Target, a UspA domain-containing protein from the sea anemone order Actiniaria: MATSPKERNVVLIPVDGSKNSIRAFDWYKDHYHQENDKVLIVSAYEIPPMQAAKHASVDFKNQLLEWQILRQKAEDKARSILKVFEQRCLPFKELISYRLLPGGGKAGEVIIGIAKQENVDEIIIGSRGLGKFRRTILGSVSDYVVHHASVPVIVVPPG
Starting binder, an 87-residue minibinder: SEAEEEEFRFRIGDVTITIIFIRSPPGRTIRIIIILRRSNGDVIVVSFKVDDDDDDEIERAVRRNRGVFRYFGLRYKKILSLILRVR

The two are predicted to dock like this:
């Protein structure tokens, strides 16, 4: 039976530079992607708390400056991760469209927020490990996403 | 109030299927988590949220993930039947 052939699936794939996020993307690429998918690749970065700045002169001025440096470093790392993933997307640009988004905040909340904001249809996320118990199958970010997402979540653990 | 979890386990061929239902009162929605494990070490987890009393919504969610089930050699209607049987 013919389905709606022009339905485009919007897939969110969070990446953090770990081998787990690369495996999740490669699994999608190799086994799961559908023609005309739109792929949102998100790199979340944590915004450090103000107390993470360790120079405590008087402290509010120097503390704020140091905090801003730490925050910018985190965002720059997220952007460099996205540049690496851009190279992985180039061979598929005729089959899927993709977009690269940095996002500041707690990773699970960033992922859920972007999924809602962009009206994604599903999330594909890597996992850090395979445990004997269901709780240890998922890392803390993937566990948060699995339990809070309003759209389907596919977790890809290491092989 | 606290979430309630129920877990059911099935085996079809070399695939172990774990279905977990999470109910968070006072709402009527449930989260269904499906863990597919093959003897060769492949594992995929699927999670989605549906209204407990809406069988059509449950079927749509299961069918949307049919590619994952097919990757494990399973038809989505088999997964759906397991869900509806134990829910």
């Amino acid at each position: 039976m013919a389905t709606s052939p022009k339905e485009r699936n919007v897939v969110l794939i969070p990446v953090d530079g770990s081998k787990n996020s690369i495996r999740a993307f490669d699994w999608y690429k190799d086994h799961y992607h559908q023609e005309n998918d739109k792929v949102l690749i998100v790199s979340a970065y944590e915004i450090p708390p103000m107390q993470a700045a360790k120079h405590a002169s008087v402290d509010f001025k120097n503390q704020l400056l140091e905090w801003q440096i730490l925050r910018q470093k985190a965002e720059d790392k997220a952007r460099s991760i996205l540049k690496v993933f851009e190279q992985r997307c180039l061979p598929f640009k005729e089959l899927i469209s993709y977009r690269l988004l940095p996002g500041g905040g707690k990773a699970g909340e960033v992922i859920i927020g972007i999924a809602k904001q962009e009206n994604v249809d599903e999330i594909i996320i890597g996992s850090r490990g395979l445990g004997k118990f269901r709780r240890t199958i998922l890392g803390s970010v993937s566990d948060y996403v699995v339990h809070h997402a309003s759209v389907p979540v596919i977790v890809v653990p290491p092989g | 109030s606290e979430a309630e979890e129920e877990e059911f386990r099935f085996r079809i061929g070399d695939v172990t299927i774990t279905i977990i239902f999470i109910r968070s009162p006072p709402g009527r929605t449930i989260r269904i988590i499906i863990i597919l494990r093959r003897s060769n070490g492949d594992v995929i987890v699927v999670s989605f949220k549906v209204d407990d009393d809406d069988d059509d919504e449950i079927e749509r969610a299961v069918r949307r993930n049919r590619g994952v089930f097919r990757y494990f050699g399973l038809r989505y209607k088999k997964i759906l039947s397991l869900i509806l049987r134990v829910r």

The effects described here are all computed predictions, structures included; nothing was measured in a lab.

The site on the target centers on a strand, Val153 to Val156, flanked by helix residues Trp27, His31 and Tyr32 and by the stretch from Val146 to Ala149. Arg134 adds positive charge at one edge. In the starting model, the binder lays its strand 4 (Val43 to Phe48) along the target strand. Its helix 1 brings Arg64 to the target's Asp121, Val68 to Tyr32 and Ile154, and Tyr71 to Trp27 and His31. On strand 3, Arg31 and Ile33 meet Val146 and His147, while Glu5 and Glu7 on strand 1 form salt bridges with Arg134.

### Lysine at 5, alanine at 44

This mutant puts lysine in place of Glu5 and alanine in place of Ile44. Toward the target, it is predicted to be a much weaker binder than the starting design, which remains the best design so far. Glu5 had a salt bridge with the target's Arg134, and Ile44 sat against Trp27 and Val156. Neither new residue is placed with confidence. Lysine brings like charge toward Arg134 and alanine gives up greasy bulk, so either swap could be to blame.

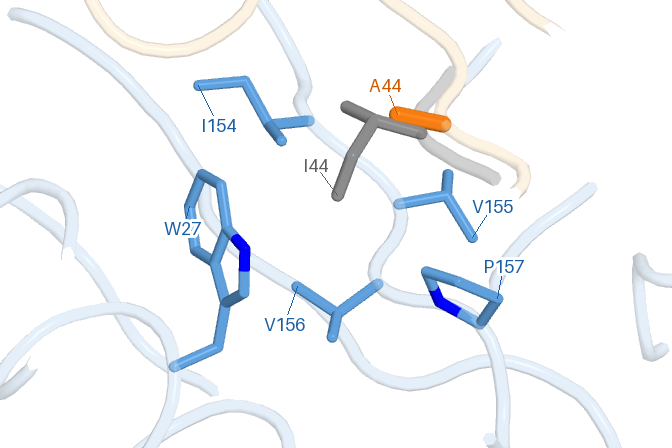
Alanine in place of the binder's Ile44, with the old side chain gray, the new one orange and target residues Trp27, Ile154, Val155, Val156 and Pro157 blue. Dashes in these pictures mark polar contacts in a single prediction; the text follows the consensus of the predictions, so the two can differ.

### Isoleucine at 18

Here isoleucine takes the place of Thr18, on strand 2 of the binder. The swap is predicted to make the binder bind the target worse, so it is dropped. Neither threonine nor isoleucine holds a steady contact with the target, and the contacts offer no explanation.

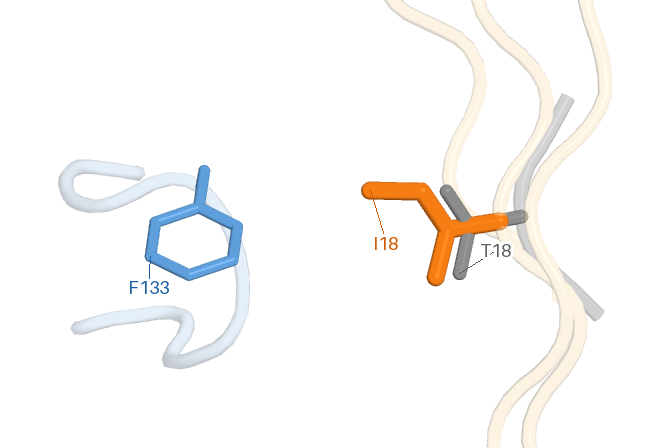
Isoleucine in place of the binder's Thr18, with the target's Phe133.

### Glutamine at 33

Glutamine in place of Ile33, on strand 3, is predicted to shift binding to the target unfavorably, and the starting design still leads. Ile33 rests on the target's Val146 and His147; glutamine only grazes Thr136 and Val146. The binder's Ser47 also loses its hydrogen bond to the backbone of Val146. A likely reason is that a polar side chain replaces a greasy one without finding a firm partner of its own.

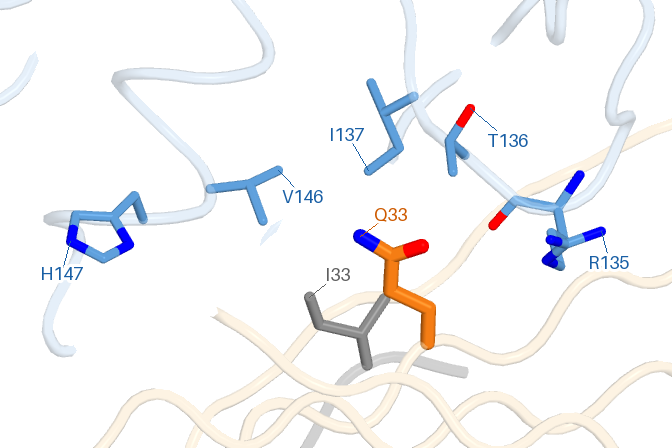
Glutamine in place of the binder's Ile33, near target residues Arg135, Thr136, Ile137, Val146 and His147.

### Isoleucine at 45, aspartate at 78

Two swaps arrive together: isoleucine in place of Val45, on strand 4, and aspartate in place of Lys78, on helix 2. Toward the target, this mutant is predicted to be the stronger binder, and both changes are carried forward. Residue 45 keeps its backbone hydrogen bond with the target's Val155 and its contact with that side chain, while the larger isoleucine also reaches Ile137. That extra greasy contact may help, but residue 78 touches nothing steadily before or after, and the pair was never split.

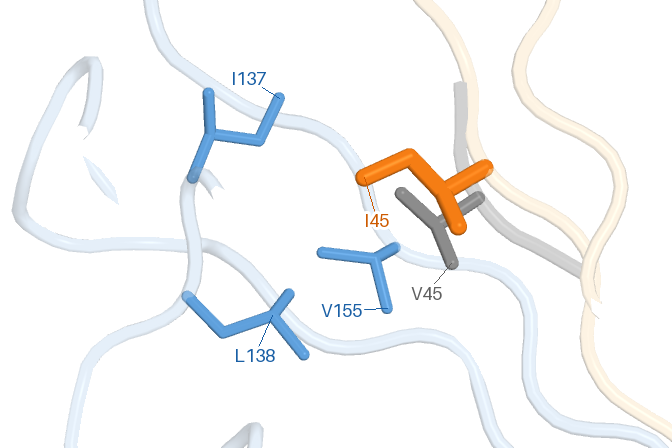
Isoleucine in place of the binder's Val45, beside target residues Ile137, Leu138 and Val155.

### Tryptophan at 9

Tryptophan replaces Arg9 on strand 1. This swap is predicted to make the binder bind the target worse, and the best design so far keeps its arginine. Neither side chain makes a steady contact with the target, so the model shows the loss without showing its cause.

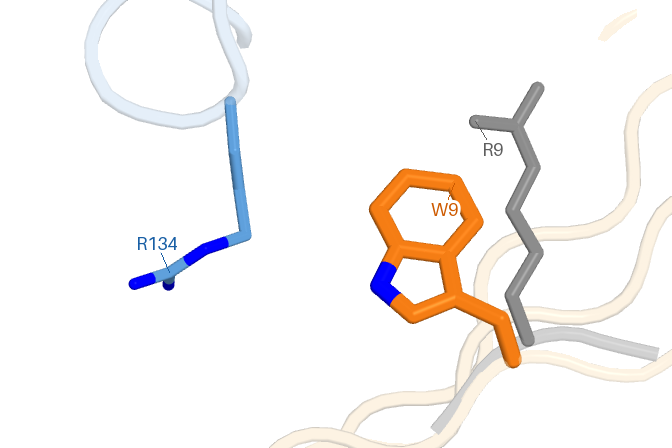
Tryptophan in place of the binder's Arg9, near the target's Arg134.

### Alanine at 43

Alanine in place of Val43, at the start of strand 4, is predicted to shift binding to the target favorably, and it joins the best design so far. Val43 leans on the target's Pro157. Alanine, being smaller, makes only slight contact with Pro157 and Leu130. Less contact would not by itself suggest a gain, so the reason lies outside what the contacts show.

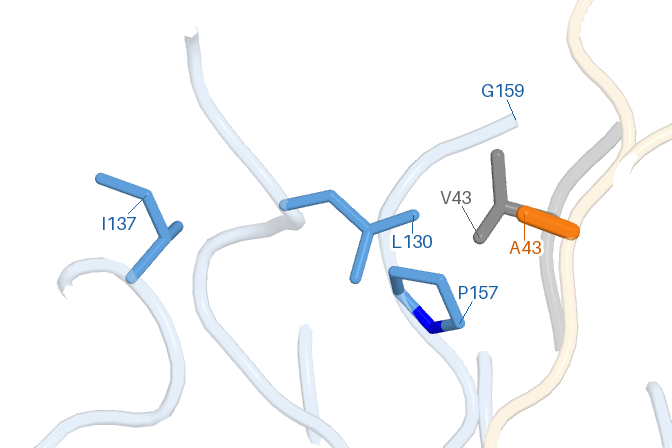
Alanine in place of the binder's Val43, with target residues Leu130, Ile137, Pro157 and Gly159.

### Threonine at 33

Position 33 comes up again, this time with threonine in place of Ile33. Toward the target, the mutant is predicted to be the stronger binder, and threonine is kept. Ile33 had been resting on the target's Val146; threonine has no steady contact. Ser47 also lets go of Val146, though the binder's Val46 now settles against Ile154. Glutamine, also polar, fared worse here in an earlier background, so polarity alone cannot be the explanation, and the contacts do not supply one.

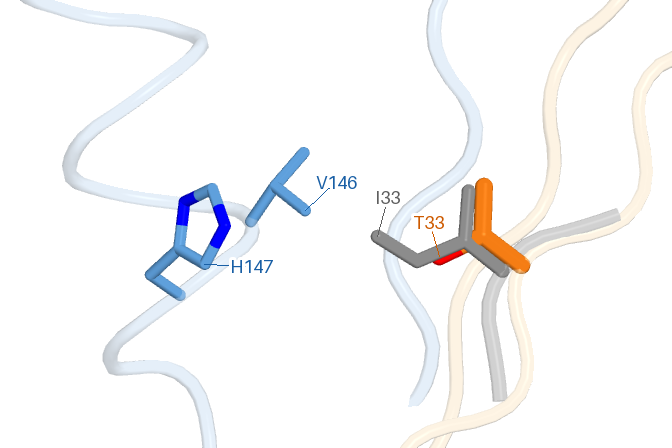
Threonine in place of the binder's Ile33, near target residues Val146 and His147.

### Glutamine at 5

Glutamine replaces Glu5, removing its negative charge. The swap is predicted to make the binder bind the target no differently, and glutamate stays. In the best design so far, Glu5 no longer holds a steady contact with Arg134, and neither does glutamine. With no salt bridge left to break, a small effect is reasonable.

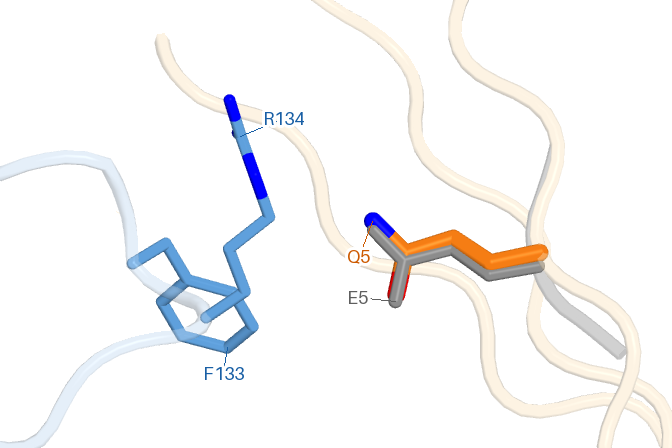
Glutamine in place of the binder's Glu5, near target residues Phe133 and Arg134.

### Methionine at 5, glutamine at 45

Methionine in place of Glu5, combined with glutamine in place of Ile45, is predicted to leave binding to the target about where it was. Neither is adopted. Methionine just brushes the target's Arg135. Glutamine loses the contact Ile45 had with Leu130 but keeps both the side-chain contact and the backbone hydrogen bond with Val155. What survives at Val155 may soften the change, though two swaps made together could also offset each other.

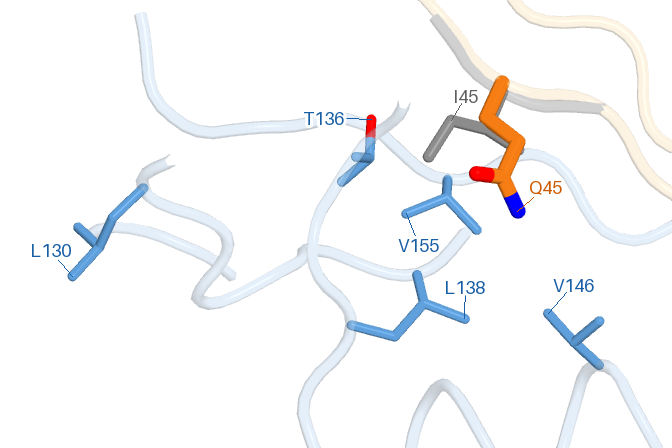
Glutamine in place of the binder's Ile45, with target residues Leu130, Thr136, Leu138, Val146 and Val155.

### Glutamate at 9, phenylalanine at 46

This mutant carries glutamate in place of Arg9 and phenylalanine in place of Val46. Toward the target, it is predicted to be neither clearly stronger nor clearly weaker, so the best design so far stands. Arg9 sits near Arg134, positive beside positive; glutamate reverses the charge but makes only faint contact. Phenylalanine moves from Ile154 to Pro152. Nearby, the binder's Asn65 gains hydrogen bonds to Tyr32 and Glu122, while Arg64 loses its contacts with Asp121 and Pro152. These gains and losses may roughly cancel.

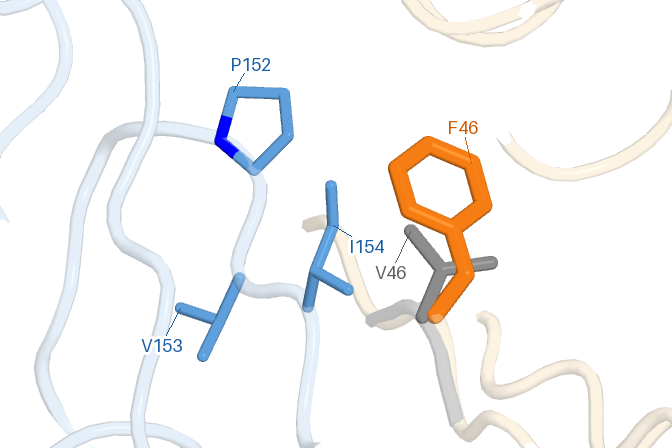
Phenylalanine in place of the binder's Val46, with target residues Pro152, Val153 and Ile154.

### Lysine at 5, glutamate at 46

Lysine in place of Glu5 is paired with glutamate in place of Val46. Together they are predicted to make the binder bind the target worse, and both are discarded. Lysine finds no steady contact, while glutamate still lies against Ile154. Setting a charge against that greasy side chain is a plausible cost, but lysine's share is unknown.

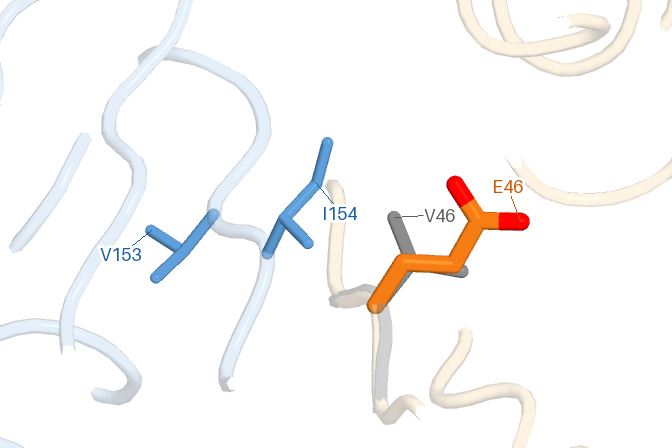
Glutamate in place of the binder's Val46, beside target residues Val153 and Ile154.

### Leucine at 46

Leucine in place of Val46, tested alone, is predicted to leave binding to the target about where it was, and valine remains. Leucine spreads light contact over Pro152, Val153 and Ile154. Arg64 forms a salt bridge with Asp121 but gives up Pro152. One greasy side chain stands in for another, which fits the small effect.

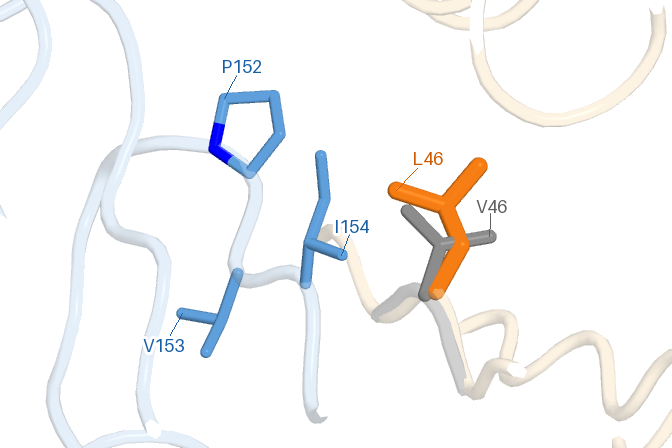
Leucine in place of the binder's Val46, with target residues Pro152, Val153 and Ile154.

### Tyrosine at 31, tryptophan at 46

Here tyrosine replaces Arg31 and tryptophan replaces Val46. Toward the target, the mutant is predicted to be much the weaker binder, and neither swap is kept. Arg31 had a hydrogen bond to the backbone of Val146 and lay against His147; tyrosine holds neither. Tryptophan touches Pro152, Val153 and Ile154 only lightly. Losing arginine's anchor is a reasonable suspect, but tryptophan may share the blame.

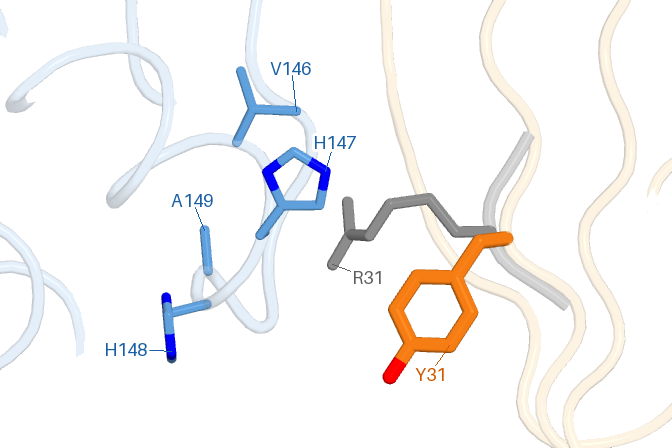
Tyrosine in place of the binder's Arg31, near target residues Val146, His147, His148 and Ala149.

### Threonine at 68

Threonine replaces Val68, on helix 1. The swap is predicted to make the binder bind the target far worse, so valine stays. Val68 nestles against Tyr32 and Ile154, whereas threonine is not placed with confidence. The two are similar in size, so the likely problem is a polar hydroxyl in a greasy spot.

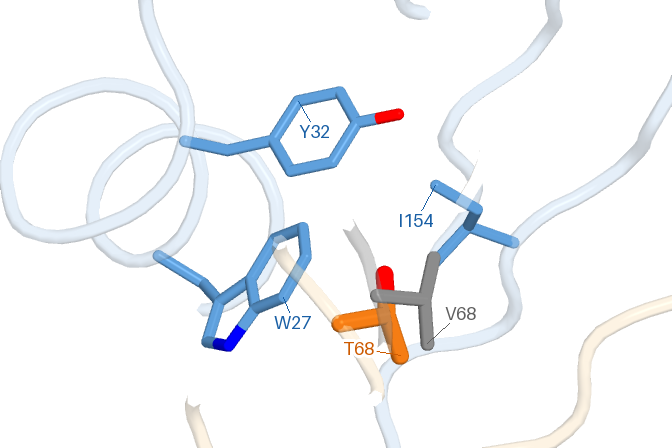
Threonine in place of the binder's Val68, with target residues Trp27, Tyr32 and Ile154.

### Valine at 22

Valine in place of Ile22, on strand 2, is predicted to leave binding to the target about where it was, and isoleucine is retained. Neither residue touches the target steadily, and the swap trims only a little greasy bulk.

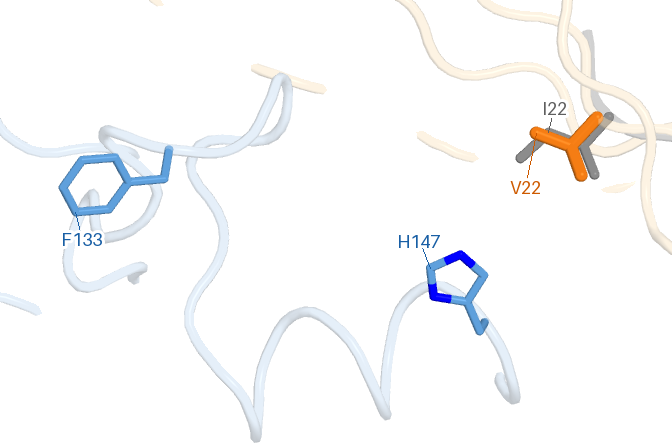
Valine in place of the binder's Ile22, near target residues Phe133 and His147.

### Leucine at 67

Leucine takes the place of Gly67, on helix 1. Toward the target, this mutant is predicted to be neither stronger nor weaker to any clear degree, and glycine stays. Glycine barely meets Tyr32, while leucine covers both Tyr32 and Gln34. Arg9 also ends up near Arg135, a like-charge pairing that may offset some of the gain.

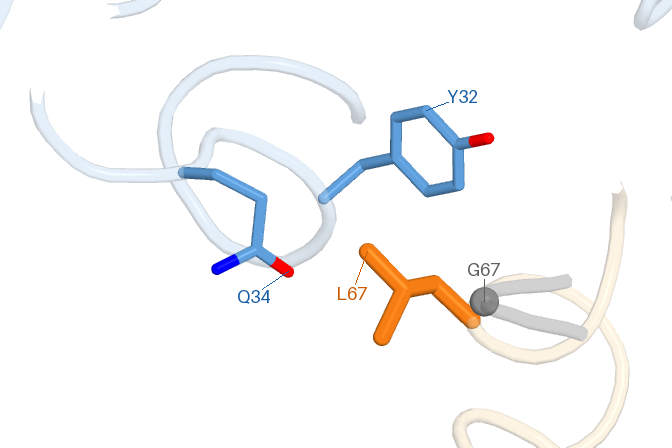
Leucine in place of the binder's Gly67, with target residues Tyr32 and Gln34.

### The design that leads

The overall best is the threonine-33 mutant, which also carries alanine at 43, isoleucine at 45 and aspartate at 78. It is predicted to bind far better than the starting design: SEAEEEEFRFRIGDVTITIIFIRSPPGRTIRITIILRRSNGDAIIVSFKVDDDDDDEIERAVRRNRGVFRYFGLRYKDILSLILRVR

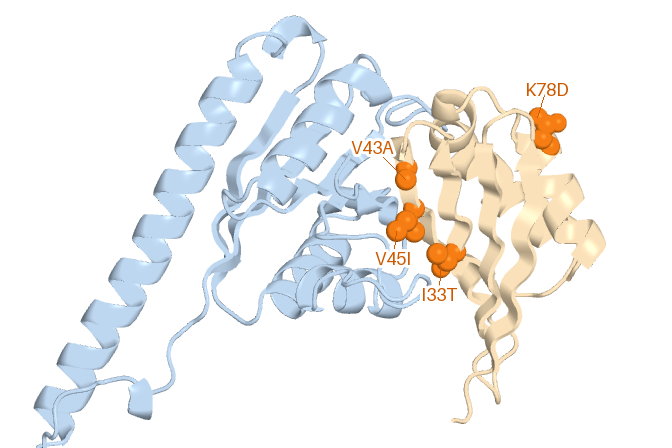
The whole final complex, target pale blue and binder pale orange, with the side chains that differ from the start as orange spheres.

### What this target wants from a binder

The predictions favor a strand laid along Val153 to Val156 and a helix covering Trp27, His31 and Tyr32. On the helix, position 68 needs a greasy side chain; threonine there is costly. On the strand, position 46 tolerates valine or leucine, and probably phenylalanine, while glutamate is suspect. Isoleucine at 44 fills the space by Trp27 and Val156, and trimming it looks risky, though that was tried only alongside lysine at 5. Position 45 seems more forgiving, perhaps because its backbone bond to Val155 persists.

Arginine at 31 is worth keeping for its hold on Val146 and His147, with the caveat that its replacement was tested only in a pair. Near Arg134, lysine at 5 appears in two weaker mutants, never alone, so extra positive charge there is best avoided; neutral glutamine does no predicted harm. Positions 33 and 43 are a caution against counting contacts: threonine and alanine touch less there, yet are predicted to bind better. Phe48, Arg64 and Tyr71 make contacts in the final model but were never changed, so their importance remains open.